Mutating a helical minibinder against a TlpA family disulfide reductase

An arginine on a loop is the most distinctive residue at this site on the target, a TlpA family protein disulfide reductase from Chryseobacterium. Everything described here as a structure or an effect on binding is a computed prediction, not a measurement.

Target sequence: MGTHFPIENYKNSEGKNFNSNDLKGKISFINFWSTHCEPCLEELPYLNKLKELSGETINFIAITYDSKEKVDQFLTKKPFNFQHITDSGQELKSYFTLLRNPMTFIVDKNGNIQEITGTIEETKFEILQKIVKESF

Starting binder, 74 residues: SNEAERLVEEVYDFAEDAQLAILLGRPDEAQANLNQAKLKLRQLIRANRSGKYRKDVDMFRSAIEQLAKRLAAQ

Here is the predicted structure of the unmutated complex.
Amino acid sequence: MGTHFPIENYKNSEGKNFNSNDLKGKISFINFWSTHCEPCLEELPYLNKLKELSGETINFIAITYDSKEKVDQFLTKKPFNFQHITDSGQELKSYFTLLRNPMTFIVDKNGNIQEITGTIEETKFEILQKIVKESF
Amino acid sequence: SNEAERLVEEVYDFAEDAQLAILLGRPDEAQANLNQAKLKLRQLIRANRSGKYRKDVDMFRSAIEQLAKRLAAQ
């Protein structure tokens, strides 16, 4: 069990499973969301700003149950420039007693979960902004 | 109303922190957060007079019970 984030359960855009070591070396923000989730939409500006501030030093990944088609349609209207994993995330229920939309996992350079947070609002954004700046 | 909505978020926050503490093998921290989640849930039940958050309350009762069992099993 442990604190390992199970990235190897998911497929990248090429249809190939991630390796369990693919997150090592960078901090990762892994966002669990859906296209029909009002708090998810409300936090998008904060998520996009965190990515903008990080440059290439942090992995930004979004996981959703929604289909690729729904996500592609959503992205034509709203910027959310993360690496998107679609048709996924049901298996996280076996790891977490509480799993909600939105939920963000902050994964350290060893691939282990260090923080889990719900909807990112201004106070949480300020805290997360420090993590991003310290990763430089 | 606004009080109940705020309390829903507080129960989530404490329960999520307890869940993380359990995952990290920090039982004292887990128990402290679980106790706060229980307190906030009791406050939510009193503030939820309209019944708007009944499903949230039911889910929280179950989740807190499961987290307590996981903690006790460590």
């Amino acid at each position: 069990m442990g604190t390992h984030f199970p990235i190897e359960n998911y497929k990248n855009s090429e249809g190939k499973n991630f390796n369990s070591n693919d997150l090592k070396g960078k901090i990762s923000f892994i966002n669990f969301w859906s296209t029909h989730c009002e708090p998810c939409l409300e936090e998008l500006p904060y998520l996009n700003k965190l990515k903008e501030l990080s440059g290439e030093t942090i992995n930004f990944i979004a996981i959703t149950y929604d289909s690729k088609e729904k996500v592609d349609q959503f992205l034509t209207k709203k910027p959310f420039n993360f690496q998107h994993i679609t048709d996924s995330g049901q298996e996280l229920k076996s790891y977490f007693t509480l799993l909600r939309n939105p939920m963000t996992f902050i994964v350290d350079k060893n691939g282990n979960i260090q923080e889990i947070t719900g909807t990112i609002e201004e106070t949480k954004f300020e805290i997360l902004q420090k993590i991003v700046k310290e990763s430089f | 109303s606004n009080e109940a909505e705020r309390l829903v978020e507080e129960v989530y926050d404490f329960a999520e922190d307890a869940q993380l503490a359990i995952l990290l093998g920090r039982p004292d921290e887990a128990q402290a957060n679980l106790n706060q989640a229980k307190l906030k849930l009791r406050q939510l039940i009193r503030a939820n007079r309209s019944g708007k958050y009944r499903k949230d309350v039911d889910m929280f009762r179950s989740a807190i019970e499961q987290l307590a069992k996981r903690l006790a099993a460590q």

That arginine is R100. The binder's helix 1 runs past it toward the target's strand around I116, while helix 3 rests against the target's loop at T97 and L98. Mutated residues always belong to the binder.

Trial 1. The mutations are Y12->L in helix 1, and A63->V and R70->N in helix 3. Y12 packs on the target's R100, A63 lies against L98, and R70 hydrogen bonds to T97. The short version: likely better binding, so all three carry forward. L12 touches both L98 and R100, V63 covers T97 as well as L98, and N70 keeps the hydrogen bond. The binder's E16 also reaches L98, while its L24 slips off T3. Closer packing around the loop may explain the gain.

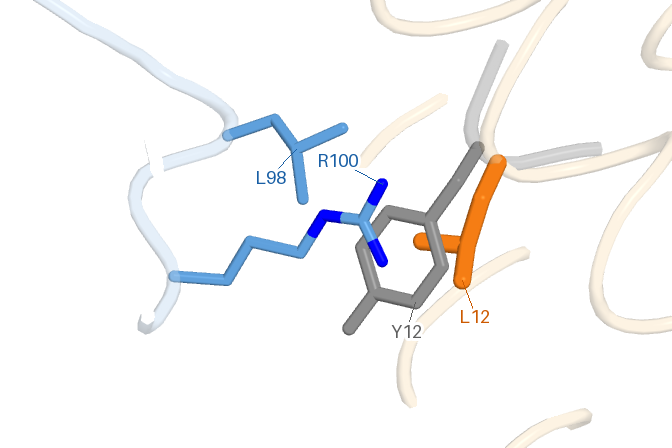
Y12->L beside the target's L98 and R100, with the old side chain gray, the new one orange and target residues blue. The close-ups each come from a single predicted structure, whose polar contacts are dashed; only those that persist from model to model count as bonds in the text.

Trial 2. Next come E16->T, Q19->L and N70->T. E16 forms a salt bridge with the target's R100, touches L98 and hydrogen bonds to the G118 backbone. Q19 packs on F96 and L98 and bonds to the backbone of T97 and L98, and N70 bonds to T97. Honestly, this mutant looks like a large step backward in predicted binding. No reliable pose emerges, perhaps because threonine lacks glutamate's charge and leucine lacks glutamine's hydrogen-bonding amide.

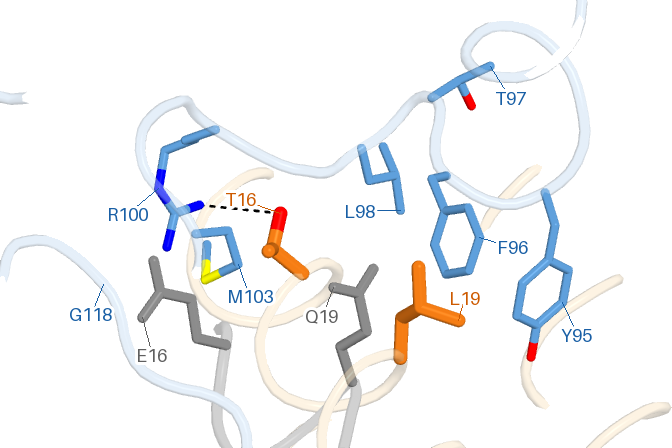
Q19->L and E16->T near the target's F96, T97, L98 and R100.

Trial 3. This trial combines E9->S, L12->V and Q19->D. E9 grazes the target's R100, L12 packs on L98 and R100, and Q19 holds the loop backbone. In the modeled complex, the variant binds far less favorably than the best design so far. D19 keeps the backbone bonds, but S9 and V12 miss R100 and the binder's E16 loses its salt bridge. Losing hold of the arginine is a plausible cause.

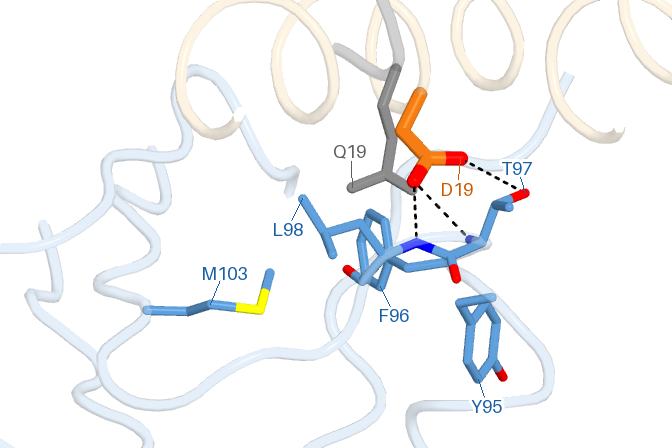
Q19->D beside the target's F96, T97 and L98.

Trial 4. The mutations are E16->L, L23->N and Q66->Y. E16 pairs with the target's R100, L23 packs on T3 and I113, and Q66 rests on T97. Introduced together, they are predicted to impair binding. The binder docks differently, with L16 on I116 and T117, N23 on I127 and Y66 on Q114. These contacts apparently do not repay the lost charge pair and nonpolar packing.

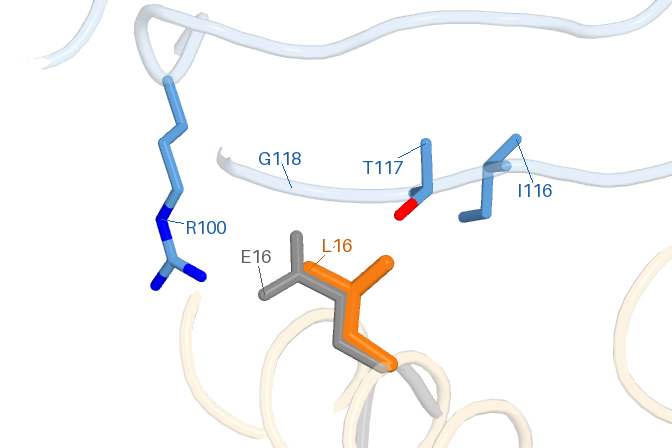
An overlay of E16->L with the target's R100, I116, T117 and G118.

Trial 5. Here A15->V and L24->V join N70->S. A15 brushes the target's L98, L24 lightly touches T3, I113 and Q114, and N70 bonds to T97. With these mutations, the modeled complex seems much more loosely bound. It has no dependable pose. Such light contacts hardly explain this, though two valines, which suit helices poorly, could unsettle helix 1.

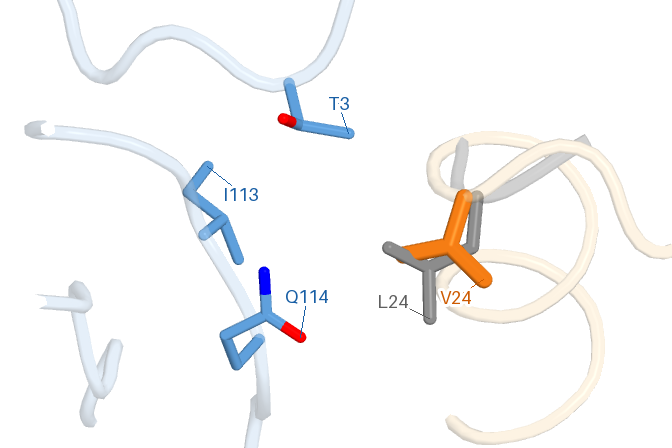
An overlay of L24->V with the target's T3, I113 and Q114.

Trial 6. Three leucines become aromatic: L20->F, L24->Y and L67->Y. L20 packs on the target's E115 and I116, L24 skims the surface nearby, and L67 lies on T97. As modeled, the combination appears to impair binding. The binder moves, placing F20 on T117 and K124, Y24 on T123 and I127, and Y67 on E115. The rings may be too bulky for the original fit.

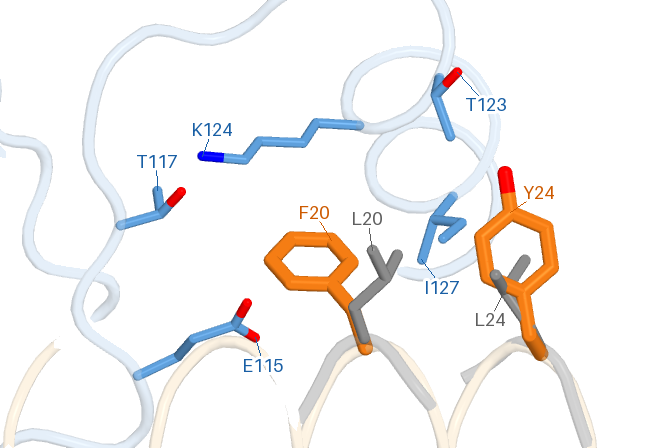
An overlay of L20->F and L24->Y with the target's T117, T123, K124 and I127.

Trial 7. The mutations are L24->S, L67->Y and N70->Q. L24 sits loosely by the target's I113, while L67 and N70 both meet T97. The short version: likely much worse binding. The binder finds no convincing placement. Enlarging both helix 3 residues may crowd T97, while serine removes nonpolar surface from helix 1.

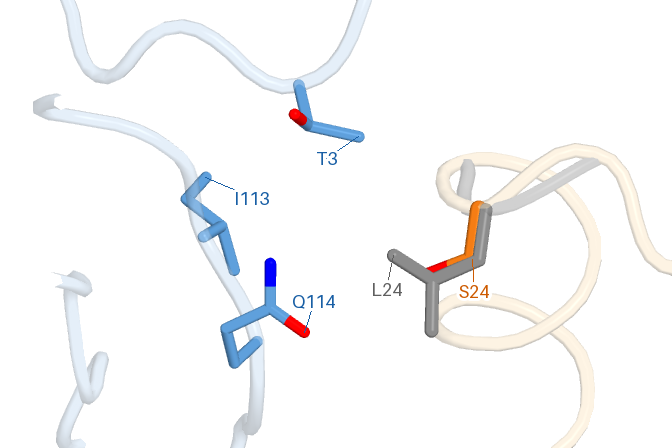
An overlay of L24->S with the target's T3, I113 and Q114.

Trial 8. Three charges enter with E9->K, A15->D and V63->R. E9 is just within reach of the target's R100, A15 brushes L98, and V63 packs on T97 and L98. Honestly, the prediction looks like a big step backward. The pose is unresolved. Lysine could repel R100, and the other two charges would be costly to bury against L98.

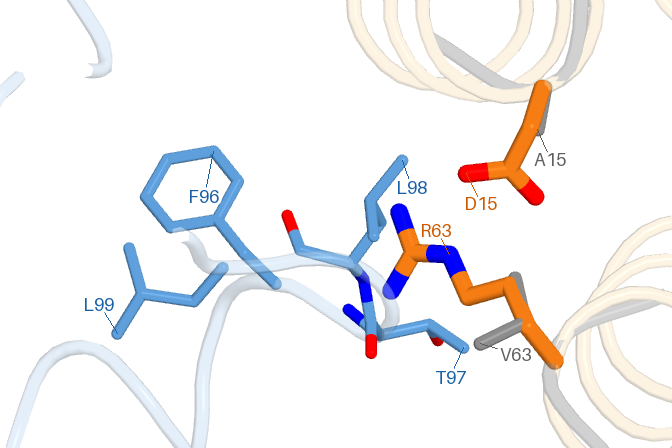
An overlay of V63->R and A15->D with the target's F96, T97, L98 and L99.

Trial 9. This trial makes L12->F, L67->A and N70->T. L12 lies on the target's L98 and R100, and the other two contact T97. In the modeled complex, the variant binds about as favorably as the best design so far, which stays in place. In a different pose, F12 spreads over L98, R100, M103, I116 and T117, while A67 and T70 make no lasting contact. The ring's wider packing may offset the losses on helix 3.

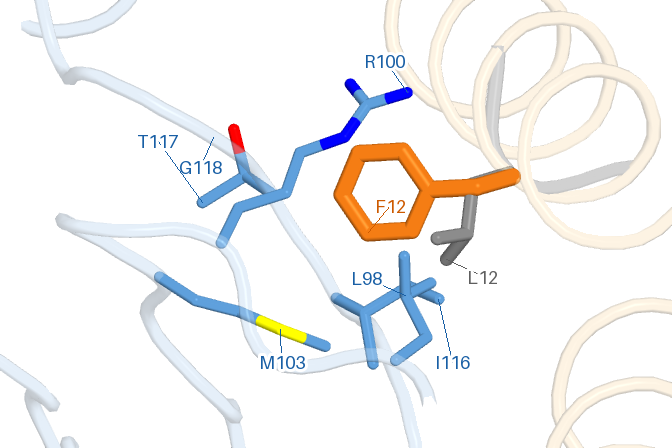
An overlay of L12->F with the target's L98, R100, M103, I116 and T117.

Trial 10. The mutations are A15->W, L20->Y and Q66->H. A15 is at the edge of the target's L98, L20 lies on E115 and I116, and Q66 rests on T97. In this binder, they are expected to weaken binding. The pose changes: W15 packs on I116, Y20 bonds to E121 and touches K124, and H66 bonds to Q114. As in trial 6, added bulk may push the binder out of its seat.

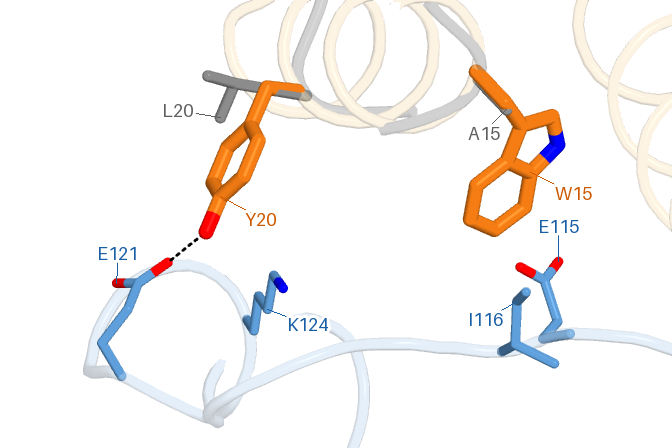
An overlay of L20->Y and A15->W with the target's I116, E121 and K124.

Trial 11. Next are three conservative mutations, D13->E, E16->D and L24->M. D13 grazes the target's K124, E16 pairs with R100, and L24 skims I113. With these swaps, the predicted complex seems far looser. No pose is well supported even though every charge is preserved. Length may matter at position 16, since aspartate is one carbon shorter than glutamate.

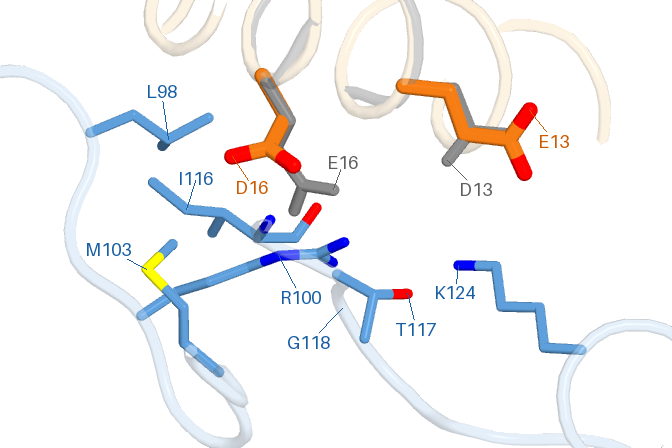
An overlay of E16->D and D13->E with the target's R100, G118 and K124.

Trial 12. This trial combines L20->Y, L24->V and Q66->M. The two leucines face the target's stretch from I113 to I116, and Q66 touches T97. What is modeled here appears to impair binding severely. The binder has no trustworthy placement. As in trials 6 and 10, a ring at position 20 may fit poorly against the strand.

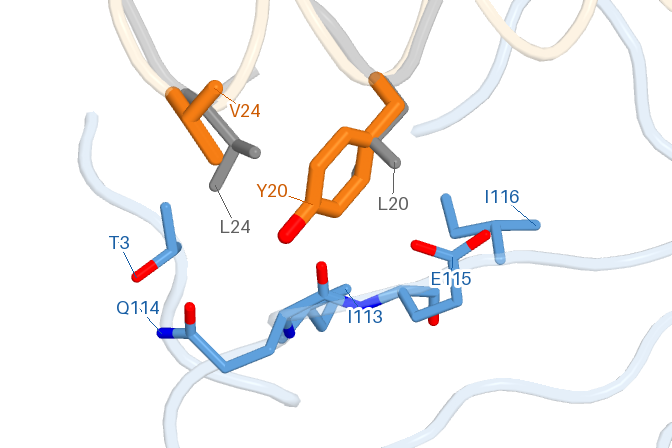
An overlay of L20->Y and L24->V with the target's I113, Q114, E115 and I116.

Trial 13. The mutations are L12->R, E16->Q and Q19->F. L12 and E16 both contact the target's L98 and R100, and Q19 bonds to the loop backbone. The short version: likely far worse binding. The pose shifts, leaving R12 near the like-charged R100, Q16 on L98 and L99, and F19 on Y95 and L98. The binder's L23 gains backbone bonds to T3 and packing on F105, but repulsion and the lost polar anchors probably outweigh them.

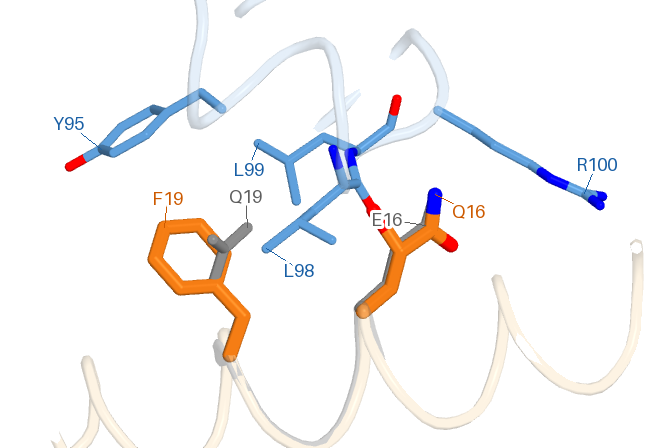
An overlay of E16->Q and Q19->F with the target's Y95, L98, L99 and R100.

Trial 14. Helix 1 takes L12->V, D13->L and E16->P. L12 and E16 meet the target's R100, and D13 lies near K124. Honestly, the modeled mutant looks like a major step backward. No credible pose remains. Two acids disappear, and proline in mid-helix probably distorts the backbone.

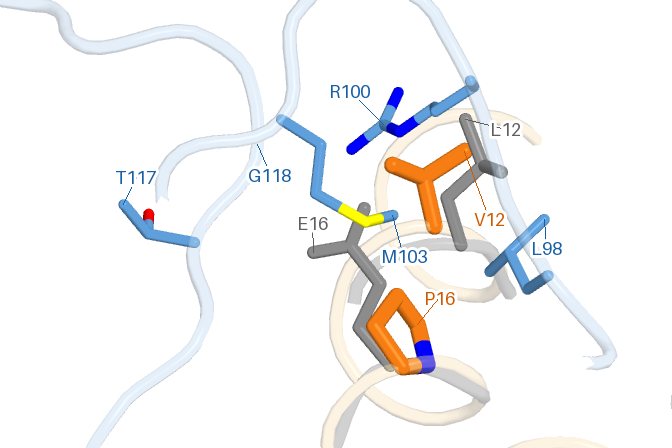
An overlay of E16->P and L12->V with the target's L98, R100 and G118.

Trial 15. This trial makes L12->M, E16->D and N70->S. L12 packs on the target's L98 and R100, E16 spans R100 and G118, and N70 bonds to T97. In the computed complex, the variant binds much less favorably than the best design so far. Its placement is uncertain. E16->D is shared with trial 11, which strengthens the case for glutamate's reach without isolating it.

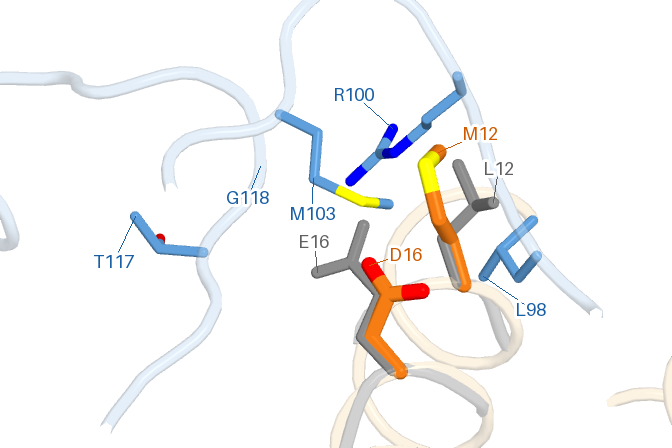
An overlay of E16->D and L12->M with the target's L98, R100 and G118.

Trial 16. The mutations are L12->Y, L20->N and K69->E. L12 packs on the target's L98 and R100, L20 lies on E115 and I116, and K69 in helix 3 has no regular partner. Introduced together, they are predicted to improve binding greatly, and this becomes the best design so far. Y12 keeps both contacts, N20 touches I116, and E69 stays clear of the target. The binder's L23 gains backbone hydrogen bonds to T3 and packing on F105, while E16 gives up L98 and G118, and Q19 leaves F96. The compact asparagine may let this end of helix 1 settle closer, but the credit cannot be divided.

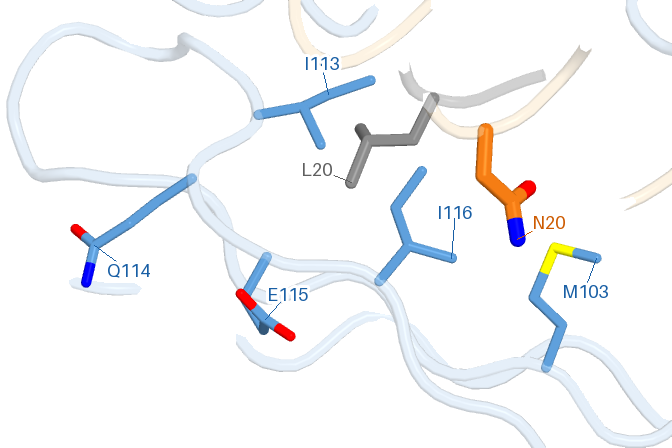
L20->N beside the target's M103, I113, Q114, E115 and I116.

Trial 17. Next come Q19->A, L23->W and L24->E. Q19 bonds to the backbone of the target's T97 and L98, L23 holds T3, F105 and I116, and L24 now packs along I113 to I116. With these mutations, the modeled complex seems much more loosely bound. The binder relocates, with A19 on E115, W23 bonding to E115 and lying on I127 and I131, and E24 on I127. Losing the amide and both leucines probably frees helix 1 from its site.

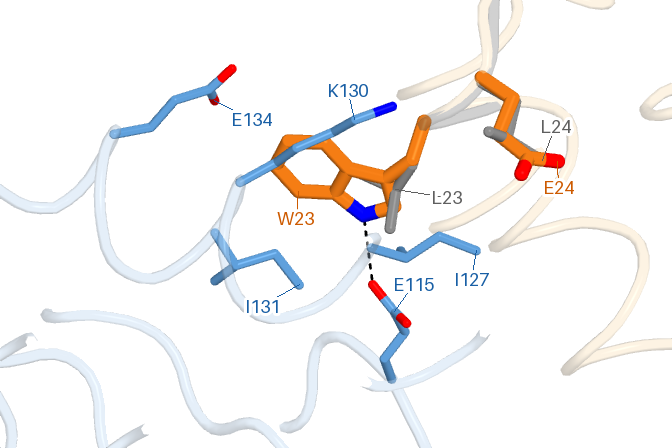
An overlay of L23->W and L24->E with the target's E115, I127 and I131.

Trial 18. The mutations are E16->A, L23->N and L67->H. E16 pairs with the target's R100, L23 packs on F105 and I116, and L67 rests on T97. As modeled, they appear to impair binding sharply. No firm pose is found. Alanine cannot form the salt bridge, and asparagine is probably too polar for the patch that L23 covers.

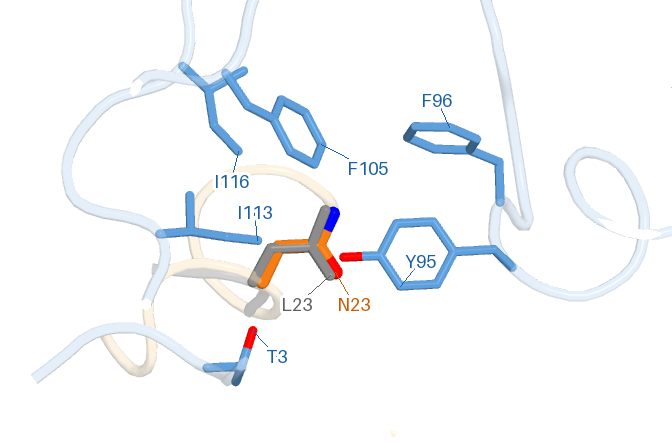
An overlay of L23->N with the target's T3, F105, I113 and I116.

Trial 19. This trial combines D13->R, I22->P and L23->R. D13 now forms a salt bridge with the target's R100, I22 grazes T3, and L23 sits on F105 and I116. The short version: likely much worse binding. In a new pose, R13 lies close to R100 and P22 has no stable contact. R23 pairs with E115 and packs on I127 and I131, but also approaches the positive K124. Charge repulsion and a proline-strained helix are plausible causes.

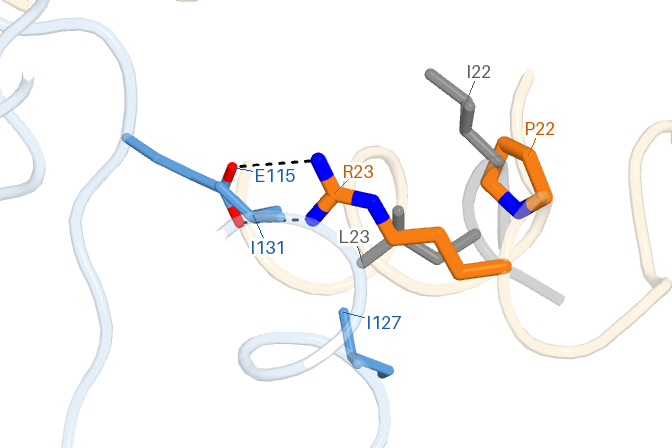
An overlay of L23->R and I22->P with the target's E115, I127 and I131.

The best design overall comes from trial 16. It has a confidently modeled interface and is predicted to bind far better than the start. It carries L20->N, A63->V, K69->E and R70->N, with position 12 back at tyrosine.

Final sequence: SNEAERLVEEVYDFAEDAQNAILLGRPDEAQANLNQAKLKLRQLIRANRSGKYRKDVDMFRSVIEQLAENLAAQ

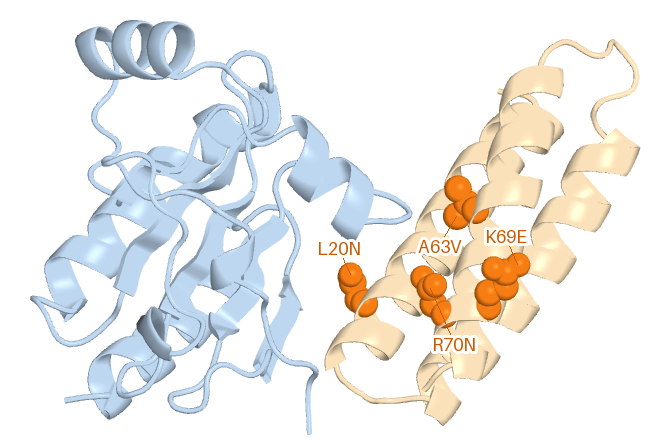
The whole final complex, with the target pale blue, the binder pale orange and side chains that differ from the start as orange spheres.

Every trial changes three residues, so preferences at single positions are inferences. The predictions favor acids around the target's R100, supplied by the binder's E9, D13 and E16, with Y12 packing alongside. Every variant that replaces E16 fares worse, even with aspartate, as does every one that replaces Q19, whose amide holds the backbone of T97 and L98. Toward the strands, they favor a compact N20 on I116, with L23 on F105 and I116 and L24 along I113 to I116. On helix 3, V63, Q66, L67 and N70 surround T97, though trial 9 suggests the last two can give way when position 12 packs more widely. The predictions disfavor positive charges near R100, rings at position 20, larger residues at position 15, replacements for L23 or L24, and proline in helix 1.